Editing an antibody against the N-terminal domain of RimO

The starting design is an antibody Fv that sits against the C-terminal stretch of its target, the MTTase N-terminal domain of the ribosomal protein uS12 methylthiotransferase RimO from Thermus thermophilus.

Target: AKIGFVSLGCPKALVDSEQILSRLKALGYETSPSYEEAELVIVNTCGFINEAVEESLEVIGEALKENGKVVVTGCLGARPEKIRERHPQVLAITGPGEVERVLEAVQVVLP

Starting design: VH: QVQLVQSGAEVKKPGASVKVSCKASGYTFTDELIHWVRQAPGQGLEWMGYIFPARDPTKYNEKFKGKATMTSDTSASTAYMELSSLRSDDTAVYYCARMYLTTYLMDYWGQGTTVTVSS VL: DIVMTQSPSTLSASVGDRVTITCKASQSINFYVAWYQQKPGKAPKLLISDASTLQSGVPSRFSGSGSGTEFTLTISSLQPDDFATYFCQQSYWLSGTFGQGTKLEIK

Antibody residues are marked heavy or light and numbered sequentially along each chain. CDR-H2 covers target V108 and V109 at the end of a helix, CDR-H3 reaches the strand at target A92 and I93, and the light chain meets the charged target residues E98, R101 and E104. All structures and outcomes here come from a predictive model, with nothing measured in a lab.

What does heavy F52Y do, adding a hydroxyl to a ring that rests on target V108?

Prediction: The edit is harmless but brings no gain, and is not kept. Tyrosine also reaches target V109, an extra contact that seems to count for little.

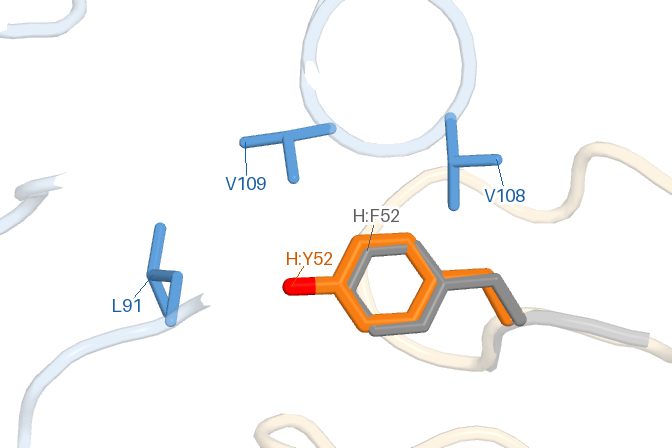
Heavy F52Y beside target V108 and V109, with the old side chain gray, the new one orange and target residues blue. In every panel, a dashed line is a polar contact in that particular model; the text counts only contacts that most of the models share.

What about heavy R55N with heavy Y104W? The arginine lies along target V109 to P111 and hydrogen bonds to the V109 backbone, close to the positive target K69. The tyrosine leans on target R101 and hydrogen bonds to target E104.

Prediction: Predicted affinity increases, making this mutant the best design so far. Asparagine only grazes the target, while tryptophan spans target A92, R101 and A105. The broader ring may fill the space between strand and helix better, and removing arginine may ease charge repulsion. Either edit could be responsible.

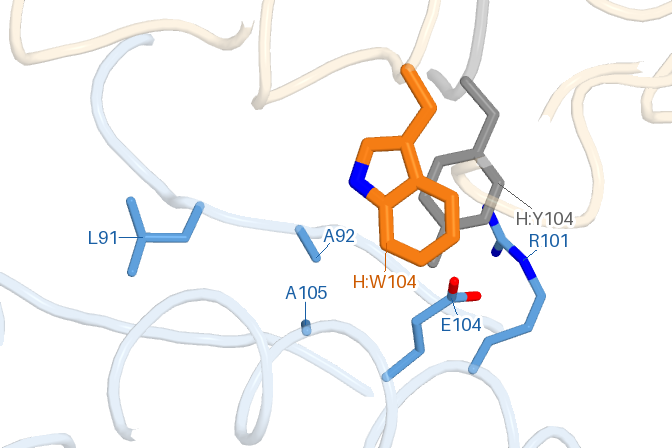
Heavy Y104W among target A92, R101, E104 and A105.

How do light N30Y and Y32R fare? Both original residues hydrogen bond to target E98. Light Y32 also bonds to target R101 and lies against both side chains.

Prediction: A large predicted loss follows, and the edits are dropped. The model cannot place the antibody with confidence. Arginine next to target R101 may be repelled, though the bulkier light Y30 could also be at fault.

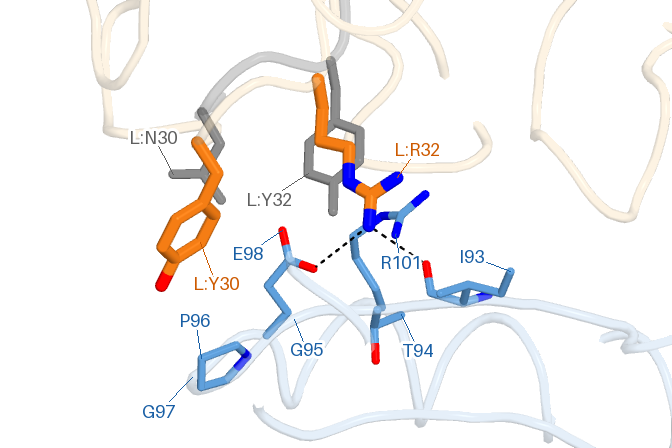
Light N30Y and Y32R with target E98 and R101.

What happens with heavy T102Q and light Y92E? The threonine hydrogen bonds to the backbone of target V90. The tyrosine touches target R101 and bonds to it through its own backbone.

Prediction: Modelled affinity holds steady, and neither edit is kept. Glutamine retains the threonine's bond, adds one to target R84 and touches target I93. Glutamate keeps the backbone bond but gives up the packing. The edits may cancel, or each may matter little.

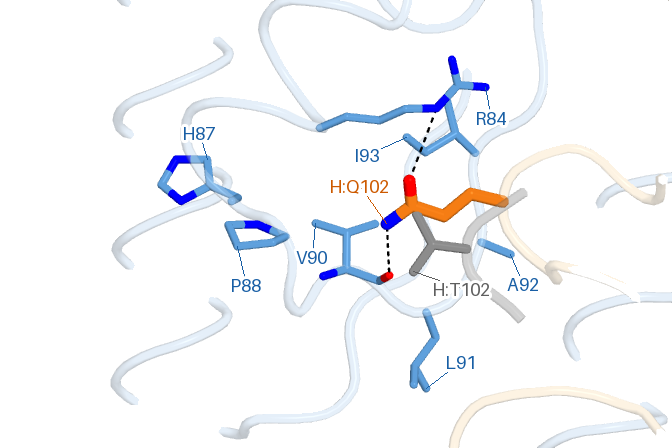
Heavy T102Q near target R84, V90 and I93.

And heavy T102V with heavy W104H? These replace the threonine bonded to target V90 and the tryptophan covering target A92, R101 and A105.

Prediction: This mutant is much less likely to bind, by the model, and is set aside. No reliable pose emerges. Valine lacks threonine's hydroxyl and histidine offers less surface than tryptophan, so either could loosen the hold of CDR-H3.

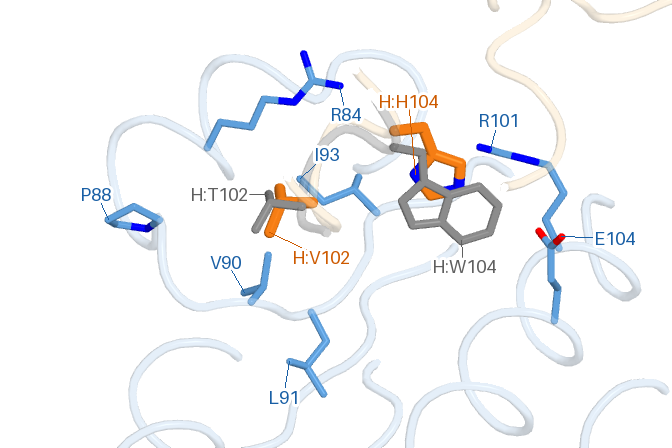
Heavy T102V and W104H with target V90, I93, R101 and E104.

What if heavy F52Y returns alongside heavy P57N? At this point the phenylalanine contacts target V108 and the proline contacts target P111.

Prediction: The predicted gain is large, and both edits carry forward. Tyrosine covers target V108 and V109, heavy N57 hydrogen bonds to the backbone of target Q107 and V108, and heavy N55 gains a bond to the V108 backbone too. Since F52Y alone did little earlier, removing the rigid proline may be what lets the loop settle, although the edits could act together.

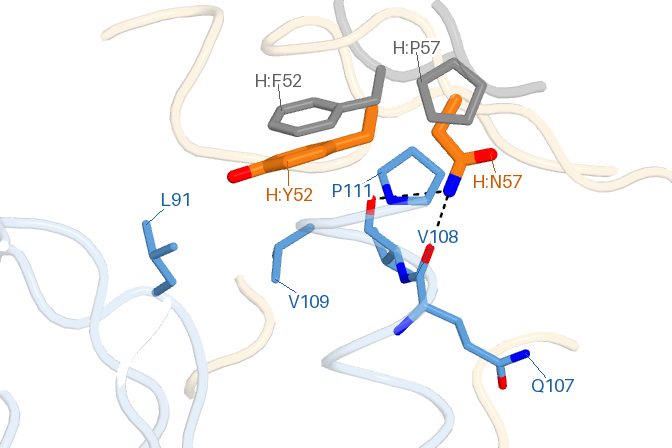
Heavy F52Y and P57N around target Q107, V108, V109 and P111.

What comes of light W93S, which shrinks a side chain lying across target E100, R101 and E104?

Prediction: The edit is predicted to be slightly helpful and joins the best design so far. Serine just brushes target E104, and a salt bridge from heavy K59 to that residue disappears. The contacts do not explain the gain.

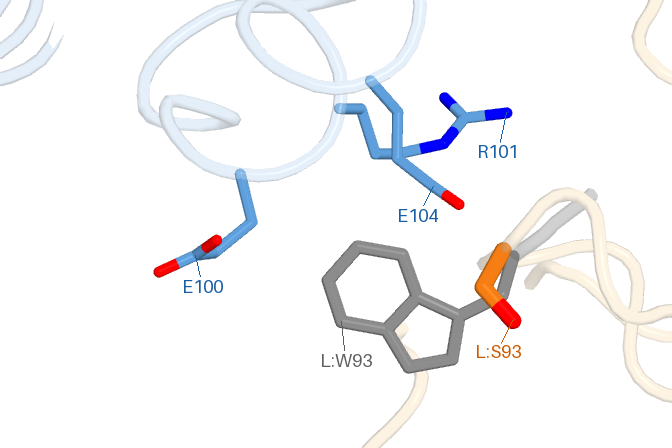
Light W93S facing target E100, R101 and E104.

How does heavy W104Y do with heavy M106F? The tryptophan now hydrogen bonds to the backbone of target I93 and nestles against target T94, R101 and E104. The methionine has no consistent target contact.

Prediction: Predicted affinity decreases sharply, so both edits are discarded. Tyrosine touches only target R101, and phenylalanine stays off the target. Heavy L101 loses its backbone bond to target I93 and its contacts with target A92 and V108. Tryptophan may help hold the loop against the strand, but M106F could also distort it.

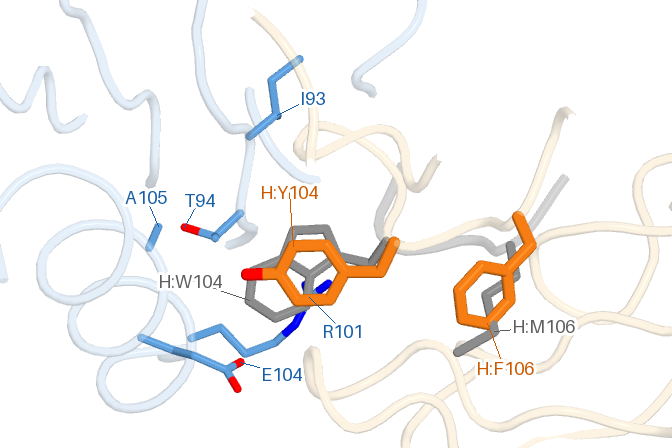
Heavy W104Y and M106F with target I93, T94, R101 and E104.

What about heavy W104Q with light Y32E? One replaces that same tryptophan, the other the tyrosine bonded to target E98 and R101.

Prediction: The pair is predicted to be very harmful and is not kept. Glutamine hydrogen bonds to target R101, and glutamate forms a salt bridge with it but sits near the negative target E98. Heavy L101 again loses target A92 and I93. The new polar bonds apparently cannot make up for the lost packing and added repulsion.

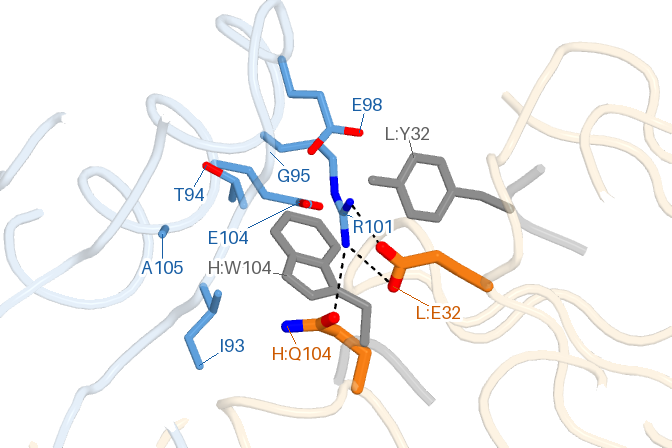
Heavy W104Q and light Y32E near target I93, E98 and R101.

Where do heavy W104N and light S93R lead? The tryptophan links the target's strand and helix, while the serine hardly reaches target E104.

Prediction: The result is a predicted loss, and the best design so far stands. Arginine forms a salt bridge with target E104, but asparagine only skims target R101, and heavy L101 loses its strand contacts once more. The missing ring probably outweighs the new charge pair.

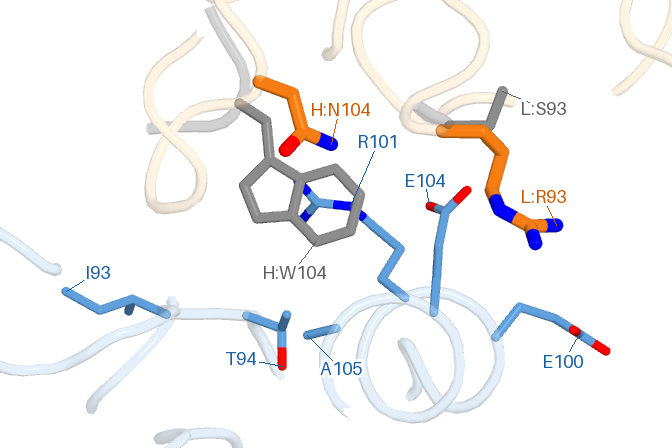
Heavy W104N and light S93R with target I93, R101 and E104.

Does heavy L105V matter, at a leucine with no lasting contact to the target?

Prediction: By the model, this mutant is less likely to bind, so leucine stays. Valine makes no steady contact either, yet heavy L101 loses target A92, I93 and V108. The leucine may support the shape of CDR-H3 in a way the shorter, beta-branched valine cannot.

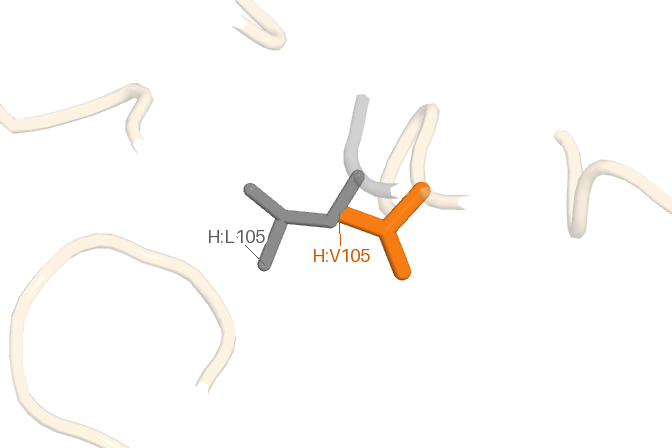
Heavy L105V, with no target residue close enough to draw.

What do heavy D56G and light S91T change? The aspartate has no regular partner on the target, and the serine bonds to target R101 through its own backbone.

Prediction: Computed affinity is about the same, and neither edit is adopted. Threonine keeps the backbone bond, which plausibly depends little on the side chain. Glycine stays off the target, while its neighbours lose their packing against target P111 and heavy N57 gains a bond to the backbone of target L110.

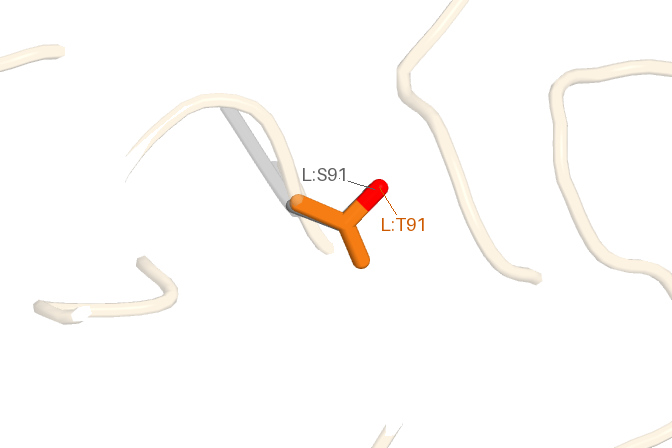
Light S91T, with no target residue in view.

How about heavy E32A, which removes a CDR-H1 glutamate that makes no steady target contact?

Prediction: There is a predicted gain, and the edit is kept. Alanine does not engage the target either, so the contacts offer no explanation. An effect on charge or loop shape is possible.

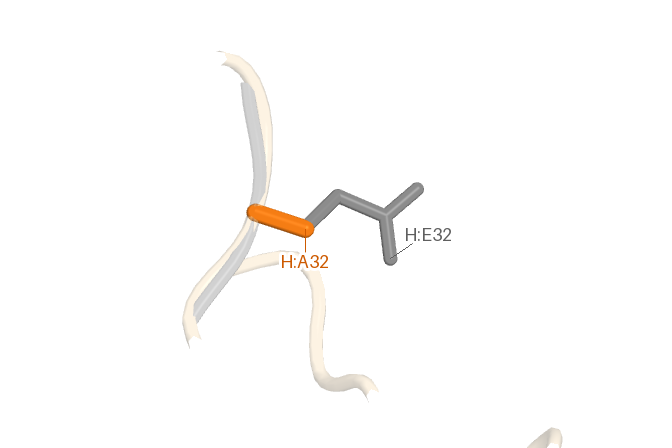
Heavy E32A, with no target residue near enough to show.

What follows from heavy N57A? The asparagine hydrogen bonds to the backbone of target Q107 and V108 and touches target P111.

Prediction: The edit is predicted to be harmless, though it is not carried forward. Alanine keeps only the P111 contact. The hydrogen bonds therefore look dispensable, which suggests that the earlier gain owes more to losing proline than to adding asparagine.

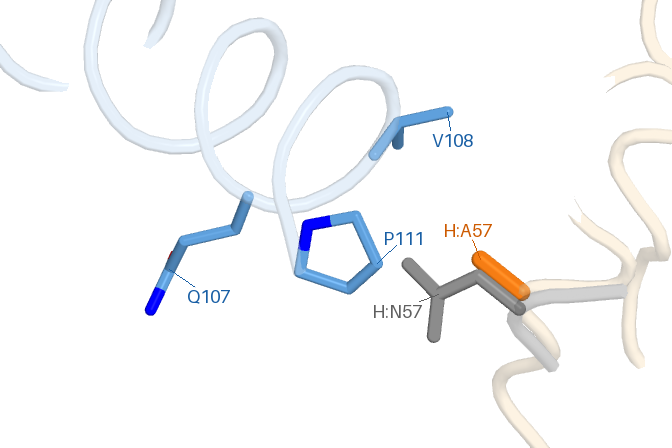
Heavy N57A beside target Q107, V108 and P111.

The best design overall carries heavy E32A, F52Y, R55N, P57N and Y104W, plus light W93S. Its interface is confidently modelled, and its predicted affinity is far above that of the start.

Final design: VH: QVQLVQSGAEVKKPGASVKVSCKASGYTFTDALIHWVRQAPGQGLEWMGYIYPANDNTKYNEKFKGKATMTSDTSASTAYMELSSLRSDDTAVYYCARMYLTTWLMDYWGQGTTVTVSS VL: DIVMTQSPSTLSASVGDRVTITCKASQSINFYVAWYQQKPGKAPKLLISDASTLQSGVPSRFSGSGSGTEFTLTISSLQPDDFATYFCQQSYSLSGTFGQGTKLEIK

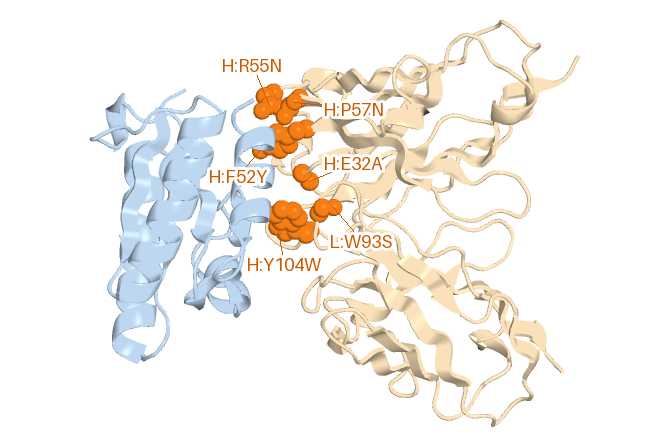
The final complex, with the target pale blue, the antibody pale orange and side chains that differ from the start as orange spheres.

For this target, the predictions favor tryptophan at heavy 104, bridging the strand at target I93 and the helix at target R101, with heavy L101 bonded backbone to backbone along that strand. Every mutant that removes the tryptophan loses predicted affinity, although each carries a second edit. They also favor an aromatic ring at heavy 52 over target V108 and V109, a neutral asparagine at heavy 55, and asparagine or alanine in place of proline at heavy 57. Light Y32 suits target E98 and R101, while light 91, 92 and 94 supply backbone bonds. Small side chains do well at heavy 32 and light 93.

The predictions argue against putting a charge at light 32, trading the rings at light 32 and heavy 104 for polar contacts, and shortening heavy L105 to valine, even though that residue has no steady contact with the target.